# A helical minibinder against a bacterial acyl carrier protein

The surface that the binder covers on this acyl carrier protein, from a Pseudomonadota bacterium, is formed by short helices and the loops between them. It combines exposed hydrophobic side chains with small polar residues and an acidic border. The binder, 93 residues long, meets it mainly with its second and third helices.

Target sequence: MIAIEQVLEVLAESLPLPETTYEMGEQAPLLGTIPELDSMAITGIIAGLEKNFGVVFDEEDLDAKAFQTVGILRDLIASKMESRP

Starting binder sequence: SLDIVEEPEYDPDDDSVRIRITFDDGTVIDNLIADLADYAKYLDEPASLMLRAADTVVRAFIAGNHPGLSGEKEVVVFLTAAKLVARELRRRR

This is the structural model for those sequences.
């Protein structure tokens, strides 16, 4: 049960989020709409998510489609938290 | 669109994988080569470590071969390459 606001807080540590991202919440688009979201930013975001949510992503988890919206990303994080032993 | 066709090819002579990615708009990223020995130590680590290790190689490849590639496509190539390298490493152990 992860709040969208928690995900946005972690993203904002690495990425300047436009005001519309906060307004749209889980439907807010990410990849393709934020020009600062490049390969270096995505690597920092993934590391930040692992640290802040206590999860470990493997490379199969990190499909670009997971970064289409904040909601899809939240769902991936929740899935990884749920599957921890 | 984030729809792609992934075409990895393992070369046993070099212990490497050659990666071709085709986007639905016709853009083709070809001949991205990963030497598996360079990435083997990251396989059981968080994905961020393998991504960080791959970052310089993938960015240099894109700059030299596809200097106008969109940031979205760059991220797709980057994540896909790491996934395919990890798959090949797992297949081989």
């Amino acid at each position: 049960m992860i709040a969208i606001e928690q995900v946005l807080e972690v993203l904002a540590e690495s990425l300047p989020l436009p005001e519309t991202t906060y307004e749209m919440g889980e439907q807010a688009p990410l990849l393709g709409t934020i020009p600062e979201l490049d390969s270096m930013a995505i690597t920092g975001i993934i590391a930040g998510l692992e640290k802040n949510f206590g999860v470990v992503f493997d490379e199969e988890d990190l499909d670009a489609k997971a970064f289409q919206t904040v909601g899809i990303l939240r769902d991936l994080i929740a899935s990884k938290m749920e599957s921890r032993p | 669109s984030l729809d792609i066709v992934e075409e990895p090819e393992y070369d046993p002579d070099d212990d490497s994988v050659r990666i071709r990615i085709t986007f639905d708009d016709g853009t083709v990223i070809d001949n991205l080569i990963a030497d598996l020995a360079d990435y083997a130590k990251y396989l059981d680590e968080p994905a961020s470590l393998m991504l960080r290790a791959a970052d310089t190689v993938v960015r240099a490849f894109i700059a030299g071969n596809h200097p106008g590639l969109s940031g979205e496509k760059e991220v797709v190539v980057f994540l896909t390459a790491a996934k395919l390298v990890a798959r090949e490493l797992r297949r081989r152990r």

In the starting complex, binder helix 3 runs from the target's L31, past I42, L62 and F67, to the acidic pair E59 and E60. Helix 2 lies alongside, reaching the target's S39 and E50. All structures here are computer models, and every effect on binding is predicted from them, not measured.

## 1. A82Y

A82Y, in binder helix 3, is expected to enhance affinity. The alanine only grazes the target's E59, whereas the tyrosine lies against both E59 and L62, plausibly covering surface that a methyl group cannot reach. Helix 2 also adjusts: binder L51 gains contact with the target's T43, while binder A47 loses its backbone hydrogen bond to F57. This design becomes the running best.

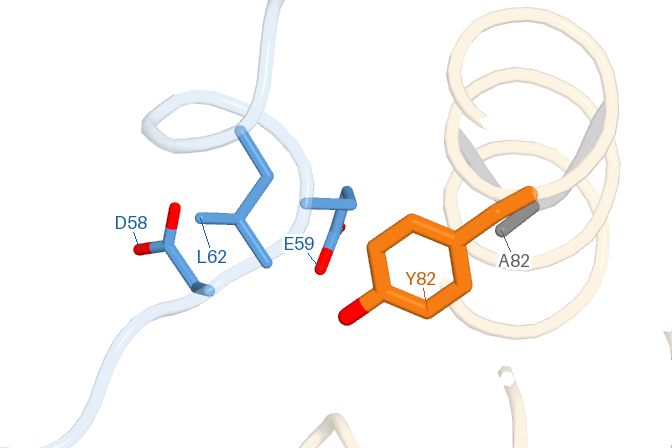
A82Y beside target D58, E59 and L62, with the old side chain in gray, the new one in orange and target residues in blue. The close-ups each come from a single predicted structure, whose polar contacts are dashed; the description keeps to bonds found in a majority of the models.

## 2. P46G

P46G, in the binder loop before helix 2, is predicted to be deleterious. Neither residue does more than brush the target, proline at E50 and glycine at E50, V56 and F57. Binder A47 regains its hydrogen bond to F57, but L51 leaves the target's T43. The proline may matter chiefly by restraining the loop, and it is retained.

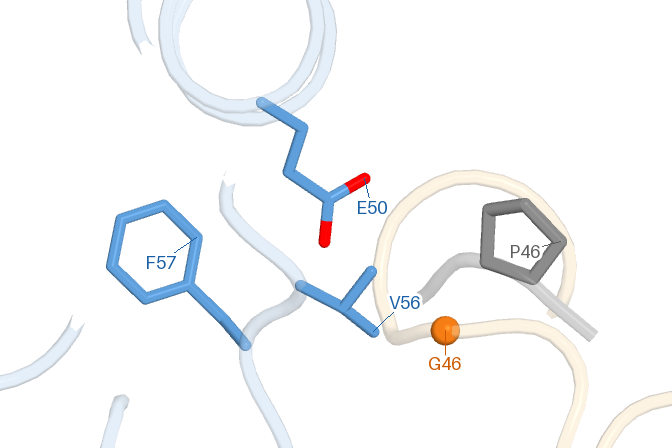
P46G near target E50, V56 and F57.

## 3. G71P

For G71P, in helix 3, the predicted effect is neutral. Glycine is in marginal contact with the target's L37, while proline rests against P35 and D38. That added contact may be offset elsewhere, since binder E74 approaches the like-charged D38 and binder K83 loses a salt bridge to D63. The running best is unchanged.

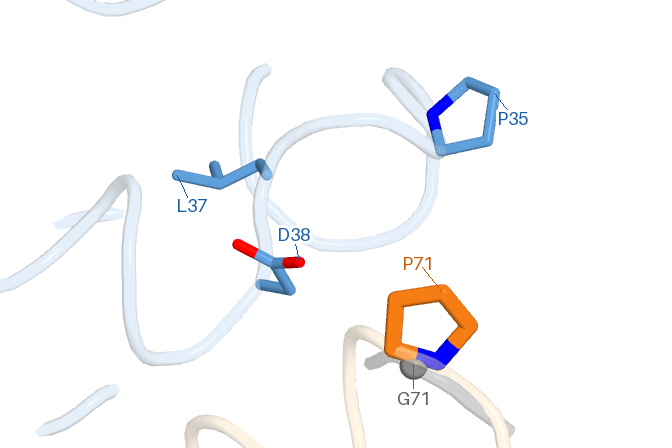
G71P with target P35, L37 and D38.

## 4. K83R

K83R, further along helix 3, is expected to leave affinity about the same. Lysine lies against the target's E59 and pairs with D63; arginine gives up that salt bridge and contacts E59 and E60. Both put a positive charge beside an acidic stretch, which may be why they are interchangeable. Lysine stays.

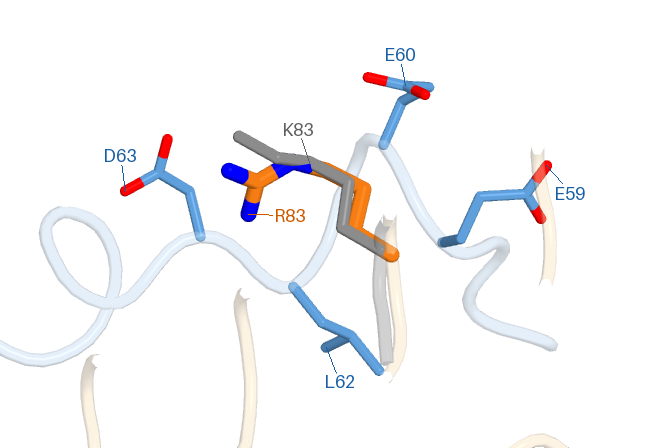
K83R among target E59, E60, L62 and D63.

## 5. E72K

The charge reversal E72K, early in helix 3, is predicted to be neutral. Glutamate and lysine both lean on the target's L31 and G32. These partners are uncharged, so the contact probably depends on the hydrocarbon stem of the side chain more than on its tip. The mutation is not kept.

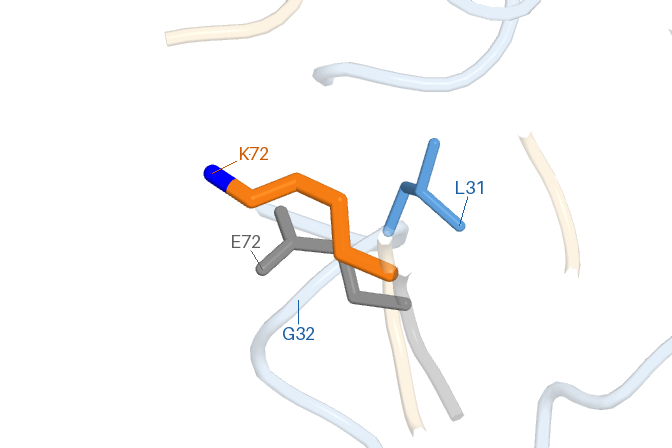
E72K next to target L31 and G32.

## 6. R90K

R90K, near the end of helix 3, is expected neither to help nor to hurt. Lysine reproduces both the packing and the salt bridge that arginine makes with the target's E59, suggesting that either basic group serves. The running best keeps arginine.

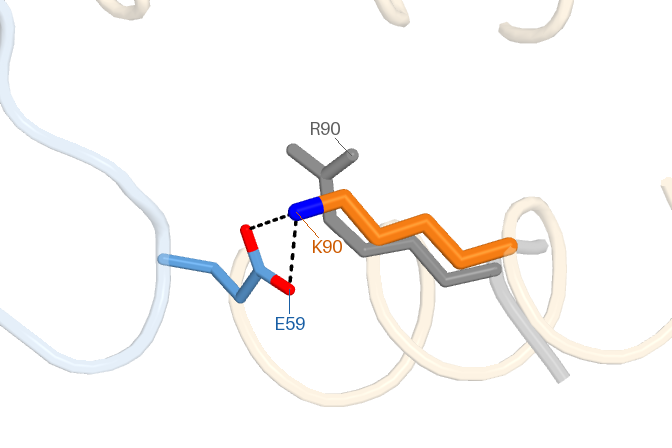
R90K facing target E59.

## 7. P46N

With P46N, the binder's loop mutation is expected to reduce affinity sharply. Asparagine only skims the target's E50 and V56, much as proline skims E50. Far from the mutation, binder L2 loses contact with the target's L31, and binder D3 loses its salt bridge to K65. The local contacts do not explain so large an effect, though asparagine, like glycine, lacks the ring that restrains the backbone. Proline remains.

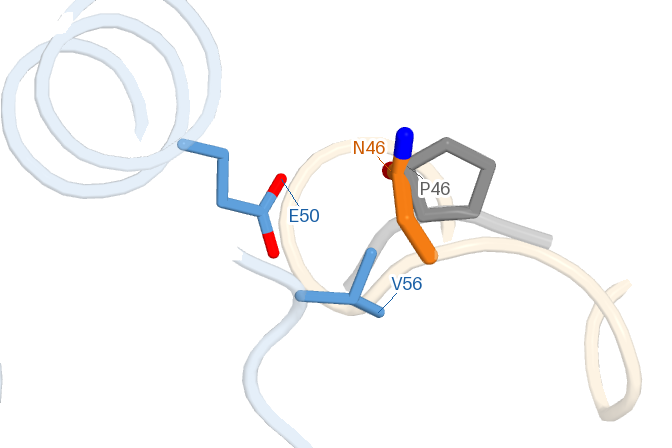
P46N near target E50 and V56.

## 8. L51H

L51H, in helix 2, is expected to give a much weaker binder. Leucine sits against the target's T43 and I46, but histidine leaves both and makes only glancing contact with F57 and E59. The binder's pose shifts, and its S48 separates from the target's A47. A polar ring seems a poor substitute for an aliphatic side chain on this largely nonpolar patch, and leucine is kept.

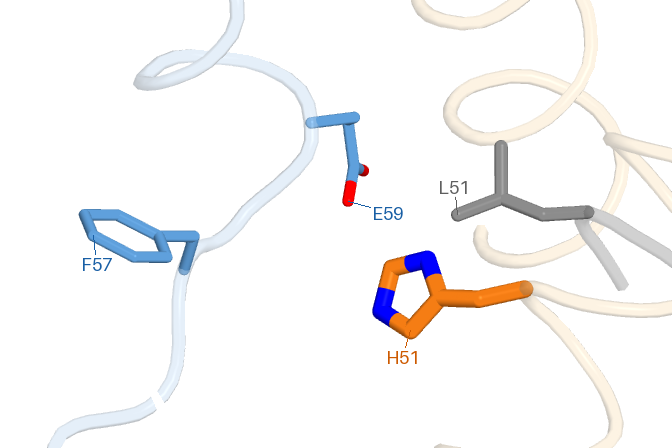
L51H with target F57 and E59, the old binder being superimposed on the new pose.

## 9. D55T

The predicted effect of D55T, also in helix 2, is neutral. Aspartate hydrogen-bonds to the target's S39, while threonine merely comes near S39 and T43. Binder A47 and S48 gain hydrogen bonds to the target's E50, so the lost bond may be either compensated or dispensable. The running best still carries only A82Y.

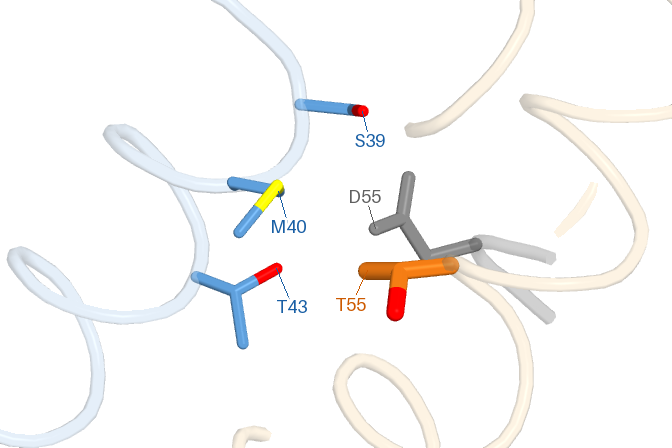
D55T beside target S39, M40 and T43.

## 10. L79V

L79V, in the middle of helix 3, is expected to hurt. Leucine reaches the target's A64 and F67, whereas the shorter valine contacts D63 instead. Neighboring binder F78 also loses touch with the target's I42. Valine probably leaves this hydrophobic hollow underfilled, and its branching close to the backbone is less suited to a helix. Leucine stays.

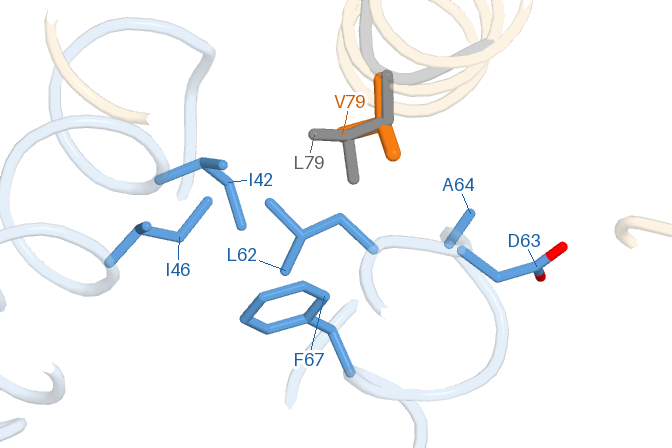
L79V amid target I42, I46, L62, D63, A64 and F67.

## 11. F78L

F78L, in helix 3, is predicted to be beneficial. Phenylalanine contacts the target's S39 and I42, and leucine keeps only S39. The gains appear in helix 2, where binder S48 meets the target's I46 and the backbones of binder A47 and S48 hydrogen-bond to E50. The smaller side chain may let the helices settle differently, outweighing the contacts that binder L2, D3 and L51 lose with L31, K65 and T43, respectively. The running best now carries A82Y and F78L.

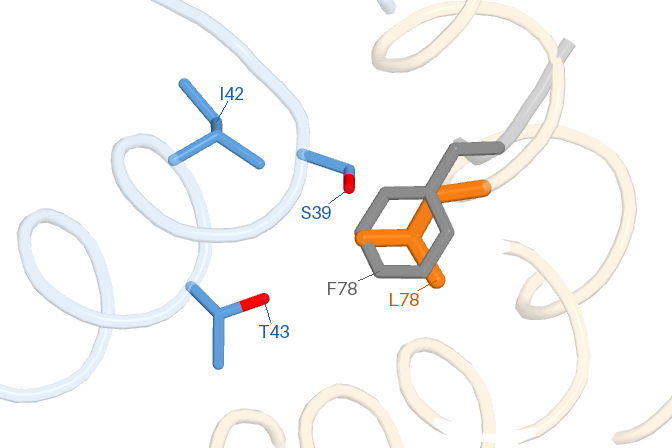
F78L with target S39, I42 and T43.

## 12. A86N

A86N, late in helix 3, is expected to have no appreciable effect on affinity. Asparagine rests against the target's E59 just as alanine does. Binder L2 and D3 recover their contacts, while L79 loses the target's A64 and R90 loses its packing with E59. These changes may roughly cancel, and alanine is retained.

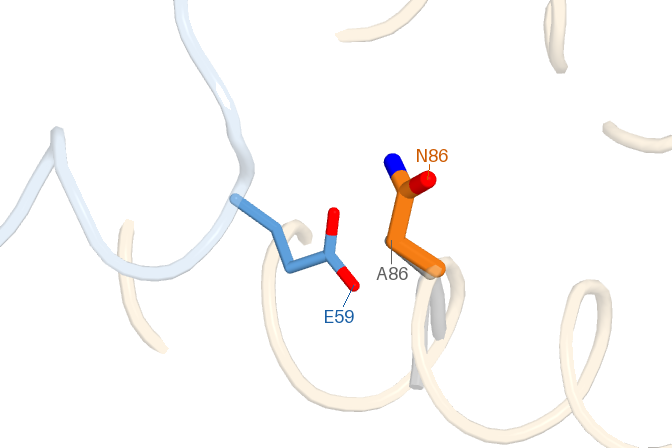
A86N against target E59.

## 13. L79Q

L79Q, in helix 3, is predicted to be strongly deleterious. In the running best, leucine nestles among the target's L62, A64 and F67. Glutamine stays against A64 and hydrogen-bonds to the backbone of L62 and A64, but no longer meets F67. The new bonds apparently cannot repay the lost hydrophobic contact and the cost of stripping water from an amide. The mutation is dropped.

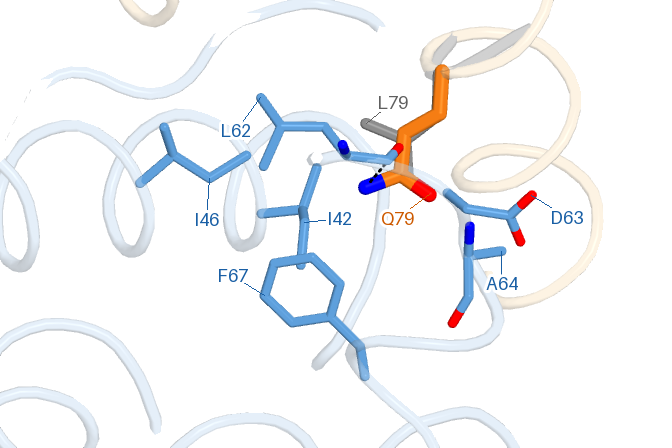
L79Q amid target I42, I46, L62, D63, A64 and F67.

## 14. L51Y

For L51Y, in helix 2, the predicted effect is strongly negative. Leucine now contacts the target's I46, and tyrosine extends this to T43 and L62. However, binder S48 loses its contact with I46 and its hydrogen bonds to the target's E50. The bulky ring may disturb the seating of helix 2 even as it touches more of the target. The running best stands.

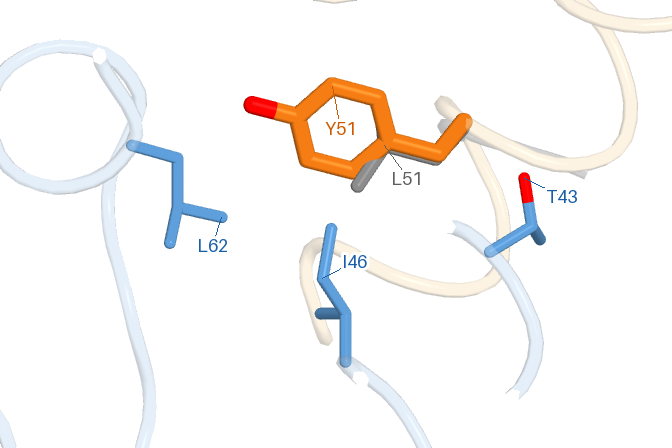
L51Y with target T43, I46 and L62.

## 15. L51F

L51F is expected to reduce affinity greatly. Phenylalanine keeps leucine's contact with the target's I46 and adds L62, so the contacts alone do not account for the result. With no hydroxyl here, polarity cannot be the whole problem at binder position 51. Histidine, tyrosine and phenylalanine all have rigid, flat rings, which points to shape. Leucine is kept.

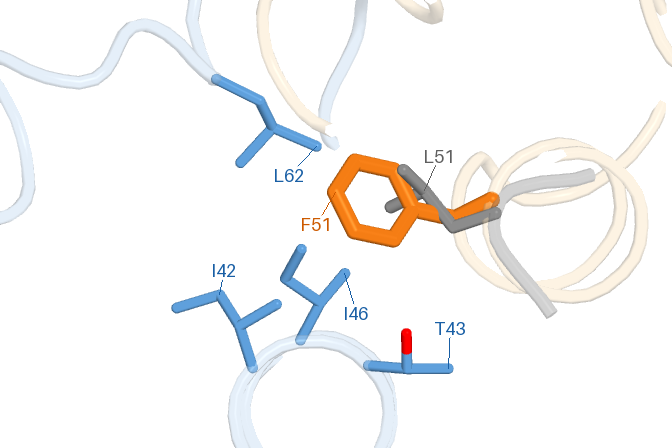
L51F with target I42, T43, I46 and L62.

## 16. Y82L

Y82L, in helix 3, is expected to yield a weaker binder. Leucine touches the same target residues as tyrosine, E59 and L62, but helix 2 shifts. Binder P46 and A47 engage the target's V56, F57 and D58, while the backbone hydrogen bonds to E50 disappear. Since both alanine and leucine are predicted to be inferior here, the broad aromatic side chain appears to suit the site. Tyrosine remains.

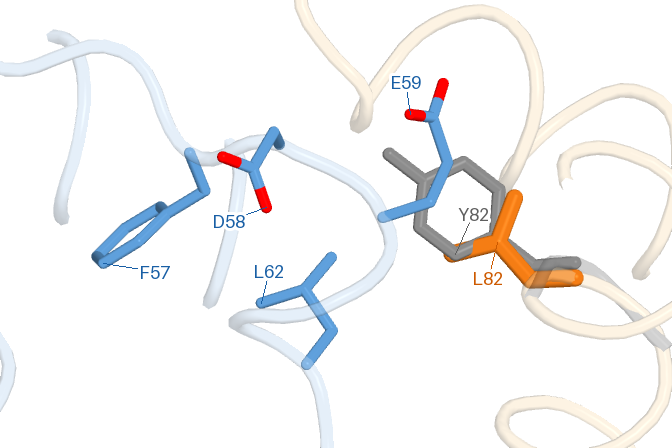
Y82L beside target F57, D58, E59 and L62.

## 17. L51M

L51M, in helix 2, is expected to hurt affinity. Methionine preserves leucine's contact with the target's I46, but binder S48 loses I46 and its backbone bond to E50, and binder L79 loses L62. A flexible chain may adapt better than the rings, whose predicted penalties are larger, yet still fail to match leucine's compact, branched shape. It is not adopted.

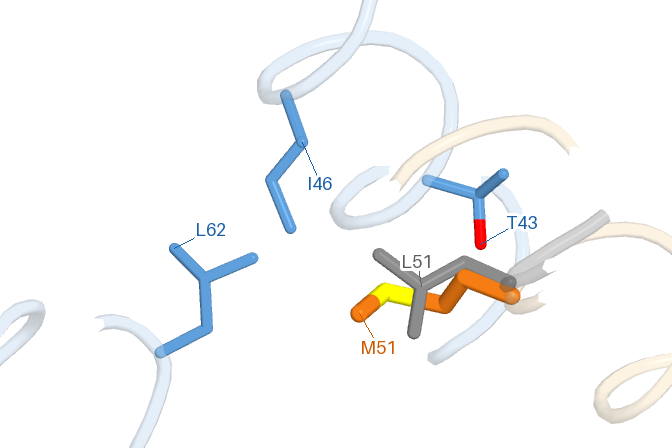
L51M with target T43, I46 and L62.

## 18. L79M

The predicted effect of L79M, in helix 3, is negative. Methionine retains leucine's contacts with the target's L62, A64 and F67 and adds D63, so lost contact is not the explanation. Ordering a more flexible side chain may carry a cost, or its shape may fit less closely. As with valine, nonpolar character alone does not replace leucine, which stays.

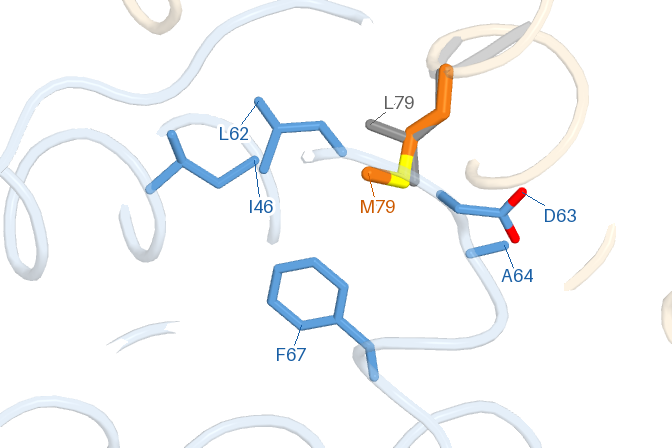
L79M amid target I46, L62, D63, A64 and F67.

## What this target asks of a binder

The best design overall is design 11, which carries A82Y and F78L. Its interface is modelled with confidence, and it is expected to be a much stronger binder than the starting design.

Final binder sequence: SLDIVEEPEYDPDDDSVRIRITFDDGTVIDNLIADLADYAKYLDEPASLMLRAADTVVRAFIAGNHPGLSGEKEVVVLLTAYKLVARELRRRR

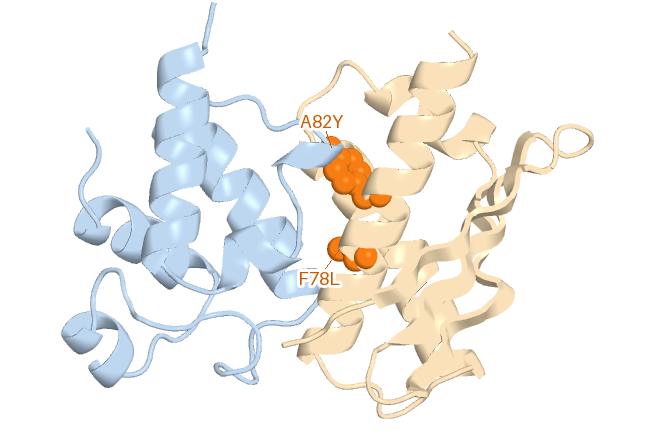
The final complex, with the target in pale blue, the binder in pale orange and the side chains that differ from the start as orange spheres.

The predictions favor a closely fitted hydrophobic center. Binder position 51 prefers leucine against the target's I46, and position 79 prefers leucine among L62, A64 and F67. Position 82 benefits from tyrosine across E59 and L62, while position 78, beside S39, does better with leucine than with phenylalanine. Proline is favored at binder position 46 despite making little contact.

The rim is more forgiving. Basic residues at binder positions 83, 87 and 90 complement the target's E59 and E60, with lysine or arginine serving at 83 and 90. The substitutions tried at 55, 71, 72 and 86 are also predicted to be neutral. Binder V75, against the target's L31, D38 and I42, and S48, bonded to E50, belong to the interface but are untested by mutation.

The predictions argue against rings at 51, a shorter or polar side chain at 79, methionine at either, and glycine or asparagine at 46. On this surface they favor side chains that let both helices sit well over those that simply touch more of the target.